Client: I have a nanobody designed against a GNAT family N-acetyltransferase from Acidobacteriota.

The target sequence is: MDALAYRNFASVPRAVNTFDELETARLRLRMFAPGDAFELSAITRDPKVMRYIGEGRPISAQETAANLDSIINAFRRRGFGRWAVIHKDSGRLIGYCGFSTGIPAAGVELAYMLARSFWGYGLATEAARACLRYGFEELRLSAISAITRPSNRRSRRVMEHLAMKFLCEKVYLSYDCVHYSIDRNDFTRDDSTYILHNSRMHDAPA

The starting binder is: QVQLVESGGGLVQAGGSLRLSCAASGSTFSDYDVGWYRQAPGKQRELVAAILDFGSTYYADSVKGRFTLSRDNAKNTVYLQMNSLKPEDTAVYYCNVINYESYWGQGTQVTVSS

Folding the sequences together gives this model.
Amino acid sequence: MDALAYRNFASVPRAVNTFDELETARLRLRMFAPGDAFELSAITRDPKVMRYIGEGRPISAQETAANLDSIINAFRRRGFGRWAVIHKDSGRLIGYCGFSTGIPAAGVELAYMLARSFWGYGLATEAARACLRYGFEELRLSAISAITRPSNRRSRRVMEHLAMKFLCEKVYLSYDCVHYSIDRNDFTRDDSTYILHNSRMHDAPA
Amino acid sequence: QVQLVESGGGLVQAGGSLRLSCAASGSTFSDYDVGWYRQAPGKQRELVAAILDFGSTYYADSVKGRFTLSRDNAKNTVYLQMNSLKPEDTAVYYCNVINYESYWGQGTQVTVSS
Repeated sequence: MDALAYRNFASVPRAVNTFDELETARLRLRMFAPGDAFELSAITRDPKVMRYIGEGRPISAQETAANLDSIINAFRRRGFGRWAVIHKDSGRLIGYCGFSTGIPAAGVELAYMLARSFWGYGLATEAARACLRYGFEELRLSAISAITRPSNRRSRRVMEHLAMKFLCEKVYLSYDCVHYSIDRNDFTRDDSTYILHNSRMHDAPA
Repeated sequence: QVQLVESGGGLVQAGGSLRLSCAASGSTFSDYDVGWYRQAPGKQRELVAAILDFGSTYYADSVKGRFTLSRDNAKNTVYLQMNSLKPEDTAVYYCNVINYESYWGQGTQVTVSS
């Protein structure tokens, strides 16, 4: 017995202009490419990195490649999404930072994941601050959310350093989660390095 | 406006398989986290499996290894492959966007006989 169900879902934003890179003091946040799958899989294989992501366990190289394909396609479709995070001094791909749209009630969500060897240097906060600025200034978002497990102290400290405020507890995928948010009017940019690149038009100052 | 249509339910013997479909019209389904839920008589609706906007999957412990989600973006459809079915899998199965609980469709009945 099959039934027809009708739902109204909030529209997902679409970017008018796409920059192909955001640059910070220590990082380059660039669009992902299919060739990134090998380096990304080295990160998603780490059980400590994946403890609070998805089902809380490492994923295979095949799963990582499929996730990467989805990230690339969503970025093409929307004009924004998750950036590959490149550590300038080492040249390494160390994770991702950017946006998800999967939960309509949460709107646009900030998401970040870094390789374990790059924890403790403020790099997640540096990447995420650049993404918040991009979301407010370029995407003209009114608010940005972040959702994590209560026990994910590292992620919560990043949210707190970004001046995101706790809103509520909610159940997500049968896990208890905490929901943080920041309104555009509460975002204060600082004088840290922030450079937007568009390879078709030469680099532009921030 | 999005229409979600569940289909593929039926009667099957224990150990058998069924494939459920959740087809959407209107919006791009791949922008959202989509879940399959089930509700047995006298019980609360529970999340069984989910596929996230970037392709990651979630499975409830009771179905891990037996159920597999997939997505066909060209058809705007999410599939739930259910293998090694047990009588306790008997329920009405629903699909919905995760945490969008304002209303539900009619669902599709799955009945697993012993």

How does it sit?

Consultant: All structures and outcomes here are computed predictions, untested by experiment. Numbering is sequential along each chain, not by an antibody scheme.

In CDR1, Asp31 pairs with target Arg14, Arg77 and Arg78, while Tyr32 rests against target Phe9 and Val12. CDR2 reaches target Arg82 and Leu173, and CDR3 and the framework meet the target's N-terminal stretch. This design is our first reference, meaning the best so far, from which each mutant is made.

Client: What does p.Ser30Arg do? In CDR1, the serine hydrogen-bonds to target Arg77.

Consultant: It brings a large predicted loss, leaving no reliable placement for the binder. A long, positive side chain may be unwelcome beside the target's arginines.

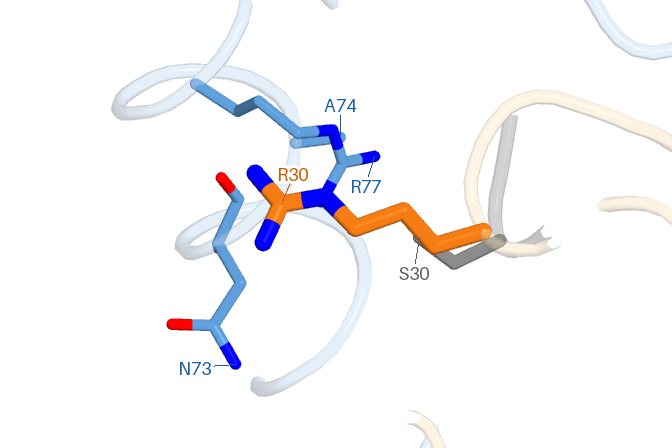
Mutation p.Ser30Arg is overlaid on the earlier pose near target Asn73, Ala74 and Arg77, with the old side chain gray, the new one orange and target residues blue. Only one of the repeated predictions is pictured each time, with dashes for its possible hydrogen bonds; the text counts only contacts that most of the models share.

Client: And p.Ala50Val, where the CDR2 alanine grazes target Leu173?

Consultant: The predicted loss is large again. The binder's position becomes uncertain, and that faint contact doesn't explain why.

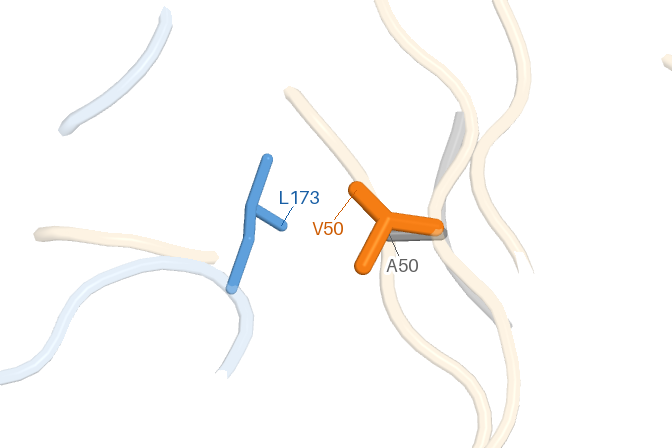
Mutation p.Ala50Val is overlaid on the earlier pose beside target Leu173.

Client: Ser56 in CDR2 hydrogen-bonds to target Asn67 through both backbone and side chain. What about p.Ser56Met?

Consultant: That mutant suffers a large predicted loss and has no dependable pose. Losing the hydroxyl's bond may matter in this setting.

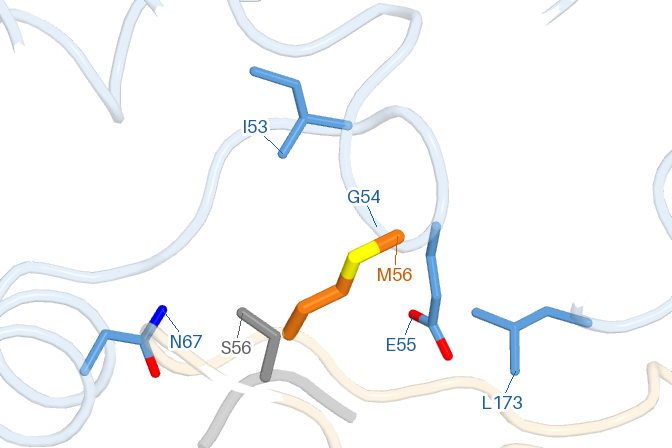
Mutation p.Ser56Met is overlaid on the earlier pose near target Gly54 and Asn67.

Client: Suppose we combine p.Thr28Ile, p.Asp33Gly and p.Phe54Trp? In CDR1, Thr28 touches target Arg77, and Asp33 bonds to target Gly102 and Tyr172. In CDR2, Phe54 lies against target Arg82.

Consultant: Together they give a predicted gain and become the reference. Ile28 meets target Phe9, Gly33 keeps only the backbone bond to Gly102, and Trp54 still covers Arg82. Binder Ser27, Ser30 and Asp53 gain hydrogen bonds, while Ser56 loses its side-chain bond to Asn67. The loops may settle differently, but no single mutation can take the credit.

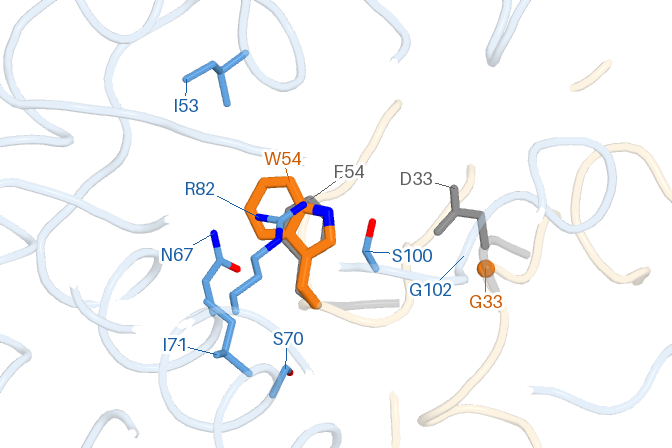
Mutations p.Phe54Trp and p.Asp33Gly appear with target Ile71, Arg82 and Gly102.

Client: How does p.Tyr32Ile fare? This CDR1 ring contacts target Phe9, Val12 and Pro104, with a hydrogen bond to the backbone of target Ala10.

Consultant: A large loss is predicted, with no trustworthy placement. Isoleucine probably cannot replace the broad ring and its hydroxyl.

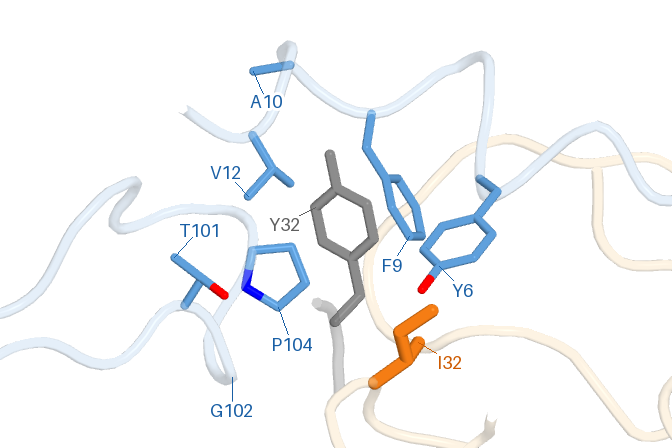
Mutation p.Tyr32Ile is shown among target Phe9, Ala10, Val12 and Pro104.

Client: In CDR3, Val97 rests on target Phe9 and Pro104. What follows from p.Val97Ile?

Consultant: Essentially no predicted change, so valine stays. Isoleucine touches the same partners, suggesting its extra carbon adds little.

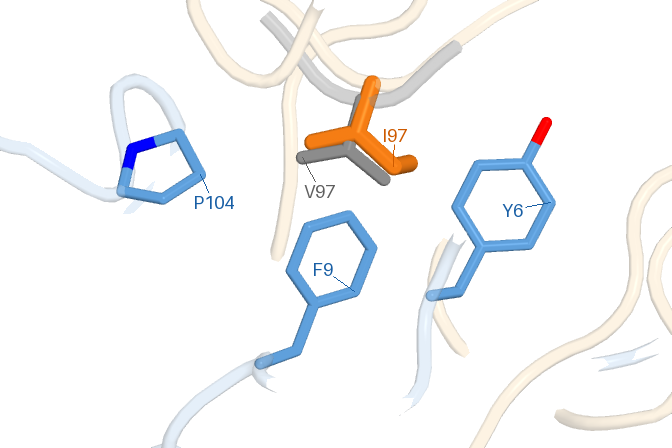
Mutation p.Val97Ile appears beside target Phe9 and Pro104.

Client: What about p.Tyr103Phe, at a framework residue that brushes target Arg7?

Consultant: The prediction is about level, and the reference stands. Phe103 makes a backbone hydrogen bond to Arg7, and the tyrosine hydroxyl seems dispensable.

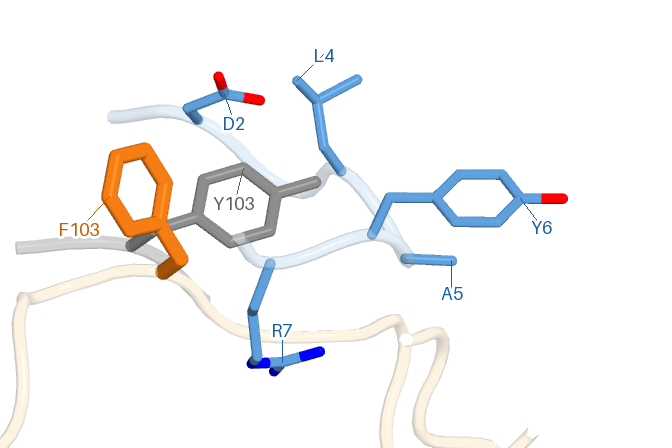
Mutation p.Tyr103Phe is drawn near target Tyr6 and Arg7.

Client: And p.Asn99Asp? That CDR3 asparagine leans on target Ile103 and Tyr172.

Consultant: This is a predicted gain, and it carries forward. Asp99 only skims target Ile103, Pro104 and Ala105, while binder Ser30 now nestles against target Ala74 and Arg77. With no new salt bridge, the benefit may be indirect.

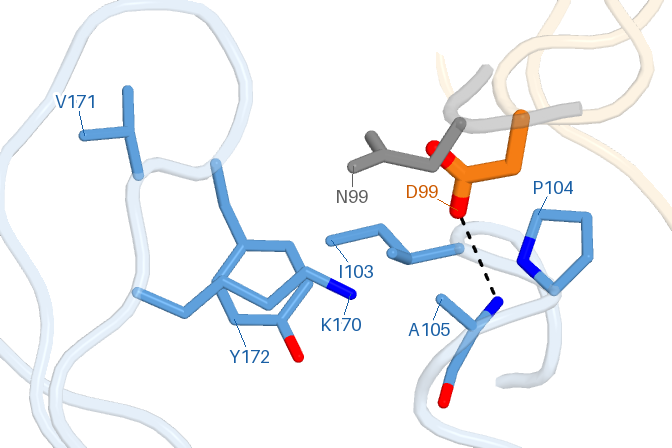
Mutation p.Asn99Asp is shown with target Ile103, Pro104, Ala105 and Tyr172.

Client: Also in CDR3, Asn96 hydrogen-bonds to target Arg7. What does p.Asn96Tyr do?

Consultant: It causes a large predicted loss, and the binder cannot be placed with confidence. The bulky ring may disrupt that polar contact.

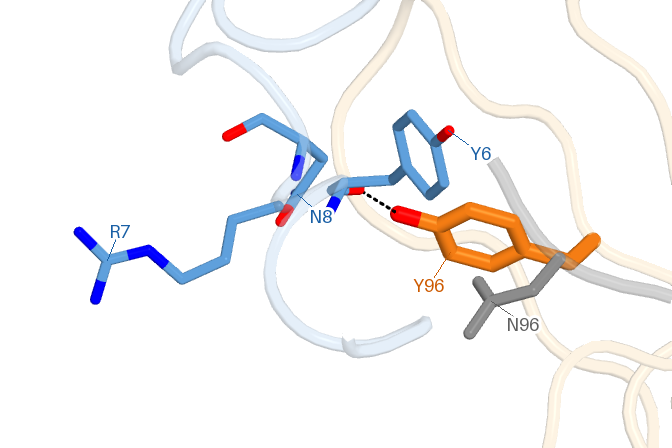
Mutation p.Asn96Tyr appears near target Tyr6, Arg7 and Asn8.

Client: What about p.Ser56Met on the current reference, where the serine lightly touches target Gly54 and Asn67?

Consultant: Here it yields a predicted gain and joins the reference. Met56 lies against Gly54, binder Leu52 reaches target Ile103, and binder Trp54 reaches target Ile71. With serine's side-chain bond already gone, replacing it plausibly costs less than before.

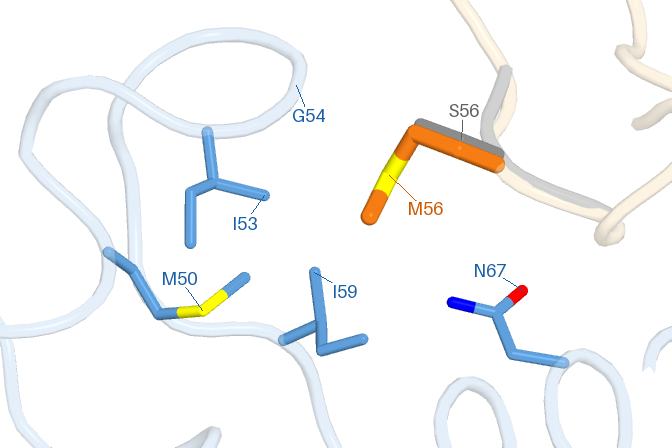
Mutation p.Ser56Met is drawn with target Met50, Gly54 and Asn67.

Client: Its neighbour Gly55 grazes target Asn67 and Ser70. How does p.Gly55Ala compare?

Consultant: It shows a large predicted loss, although Ala55 contacts target Ile59 and bonds to Asn67 through its backbone. Salt bridges rearrange, with binder Asp53 losing target Arg78. Perhaps the loop needs a backbone shape that glycine adopts more easily.

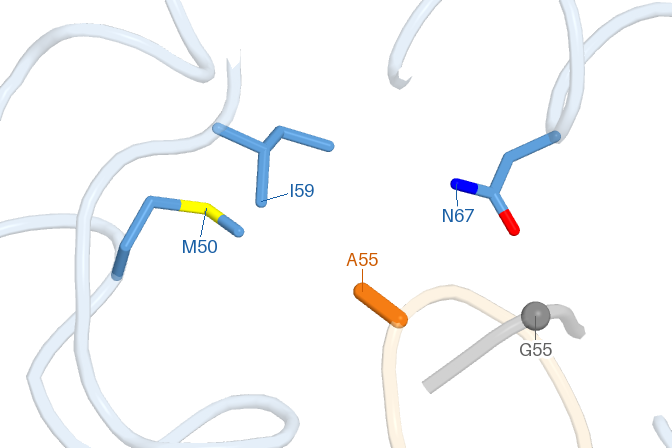
Mutation p.Gly55Ala is shown near target Met50, Ile59 and Asn67, with the old binder overlaid on the new pose.

Client: And p.Tyr32Leu? The tyrosine still engages target Phe9, Ala10, Val12 and Pro104.

Consultant: The result is a large predicted loss. Leucine retains only Phe9, and the binder shifts. As with isoleucine, hydrophobicity alone appears insufficient.

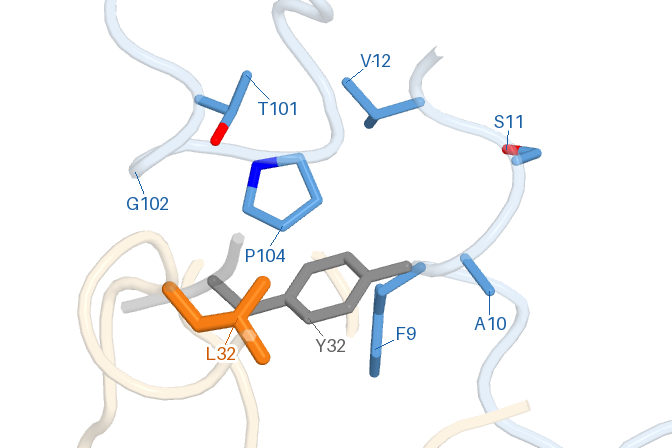
Mutation p.Tyr32Leu appears among target Phe9, Ala10, Val12 and Pro104.

Client: Consider p.Leu52Phe, p.Trp54Asp and p.Tyr103Arg together. In CDR2, Leu52 contacts target Ile103 and Leu173, and Trp54 contacts target Ile71, Arg82 and Tyr96. Framework Tyr103 skims target Arg7.

Consultant: The combination produces a large predicted loss. Phe52 meets target Gly102 and Leu173, and Arg103 makes only glancing contacts. Asp54 keeps Ile71 and forms a salt bridge with Arg82, but loses Tyr96. Charge pairing may be a poor substitute for tryptophan's surface, though no mutation is isolated here.

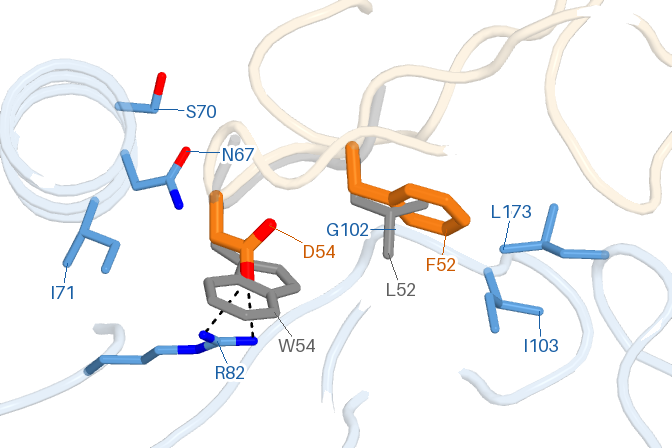
Mutations p.Trp54Asp and p.Leu52Phe are drawn with target Ile71, Arg82, Gly102 and Leu173.

Client: How does p.Ala50Val behave now? The alanine still only brushes target Leu173.

Consultant: This time a gain is predicted, and the mutant becomes the reference. Val50 packs against Leu173, binder Ile98 trades that leucine for target Ile103, and binder Asn73 bonds to target Asp69. The intervening mutations may let the interface accommodate valine.

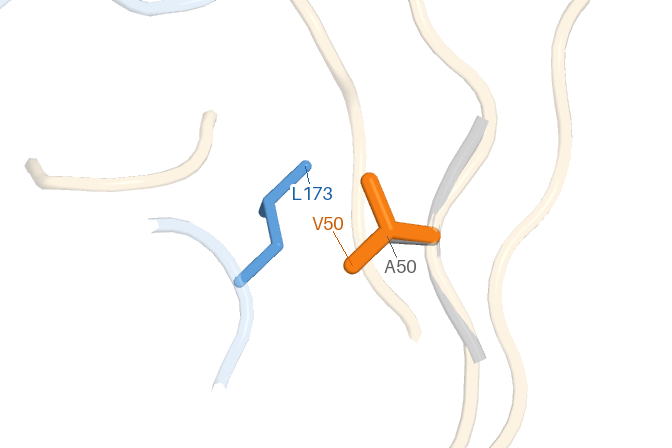
Mutation p.Ala50Val is shown beside target Leu173.

Client: What about p.Asp31His? This CDR1 aspartate touches target Val12, forms a salt bridge with target Arg14 and bonds through its backbone to target Thr101.

Consultant: Neither gain nor loss is evident in the prediction, so aspartate stays. His31 keeps Val12 and Thr101 and rests on target Arg78, which may offset the missing salt bridge.

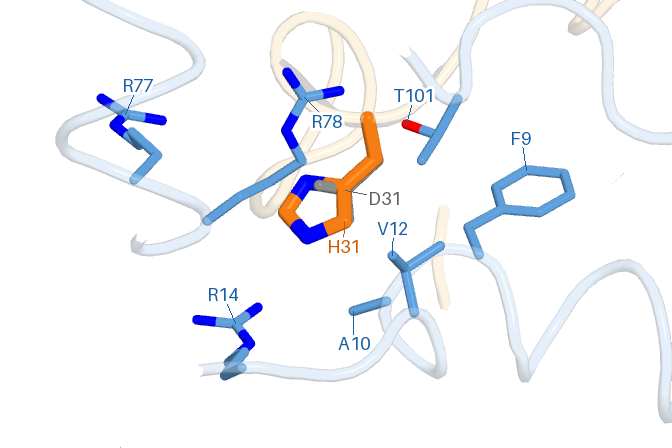
Mutation p.Asp31His appears with target Val12, Arg14, Arg78 and Thr101.

Client: And p.Asp31His with p.Val50Met and p.Asp99Thr? Asp31 has those same partners, and Val50 contacts target Leu173. Asp99 now touches target Pro104 and bonds to the backbone of target Ala105.

Consultant: For this mutant, the predicted loss is large. His31 contacts target Arg78 and Thr101 but not Val12, Met50 keeps Leu173, and Thr99 keeps the Ala105 bond. Binder Tyr58 loses Leu173, and binder Ile98 loses Pro104. Since histidine alone is neutral, the other mutations or the combination are probably responsible.

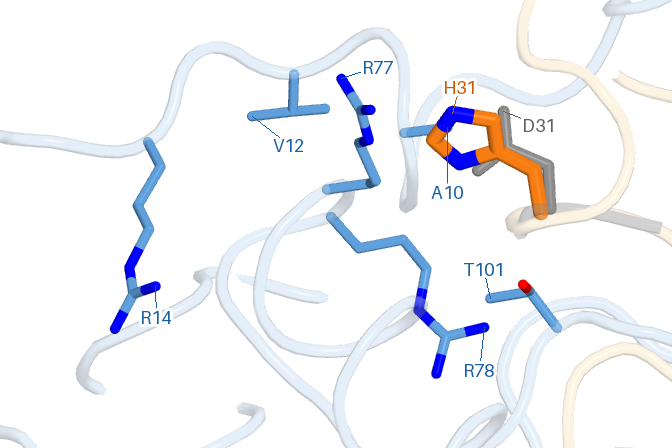
Mutation p.Asp31His is drawn near target Val12, Arg14, Arg77 and Arg78.

Client: Which design comes out best overall?

Consultant: The one carrying p.Thr28Ile, p.Asp33Gly, p.Ala50Val, p.Phe54Trp, p.Ser56Met and p.Asn99Asp. It shows a large predicted gain over the start, with a confidently modelled interface.

Its sequence is: QVQLVESGGGLVQAGGSLRLSCAASGSIFSDYGVGWYRQAPGKQRELVAVILDWGMTYYADSVKGRFTLSRDNAKNTVYLQMNSLKPEDTAVYYCNVIDYESYWGQGTQVTVSS

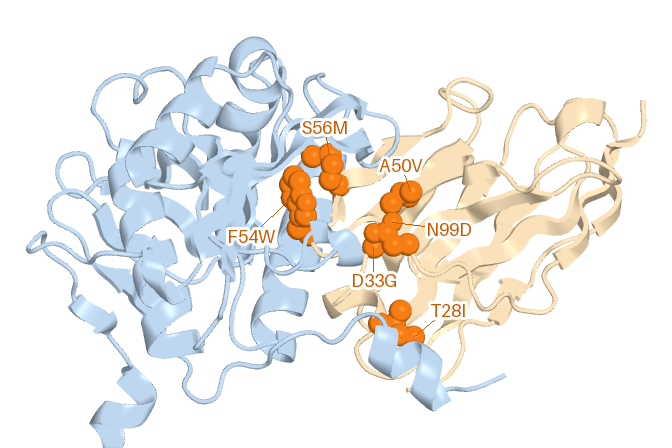
The whole final complex shows the target in pale blue and the binder in pale orange, with side chains that differ from the start as orange spheres.

Client: So what does this target want from a binder?

Consultant: In CDR1, the predictions favor Tyr32, which combines ring packing with a bond to target Ala10, and a backbone bond from position 33 to target Gly102. Near the target's arginines, they favor serine at 30 and accept aspartate or histidine at 31.

In CDR2, they favor Asp53 facing target Arg78, an aromatic residue at 54 against target Arg82, and glycine at 55, though the evidence at 54 comes only from combined mutations. Val50, Leu52 and Tyr58 give target Leu173 hydrophobic cover, while Met56 covers target Gly54. In CDR3, they favor Asn96, valine or isoleucine at 97, and Asp99.

They argue against arginine at 30, leucine or isoleucine at 32, alanine at 55 and tyrosine at 96. They also caution against moving a mutation between backgrounds unchecked: Val50 and Met56 are each a large predicted loss in the starting design and a predicted gain once other residues have changed.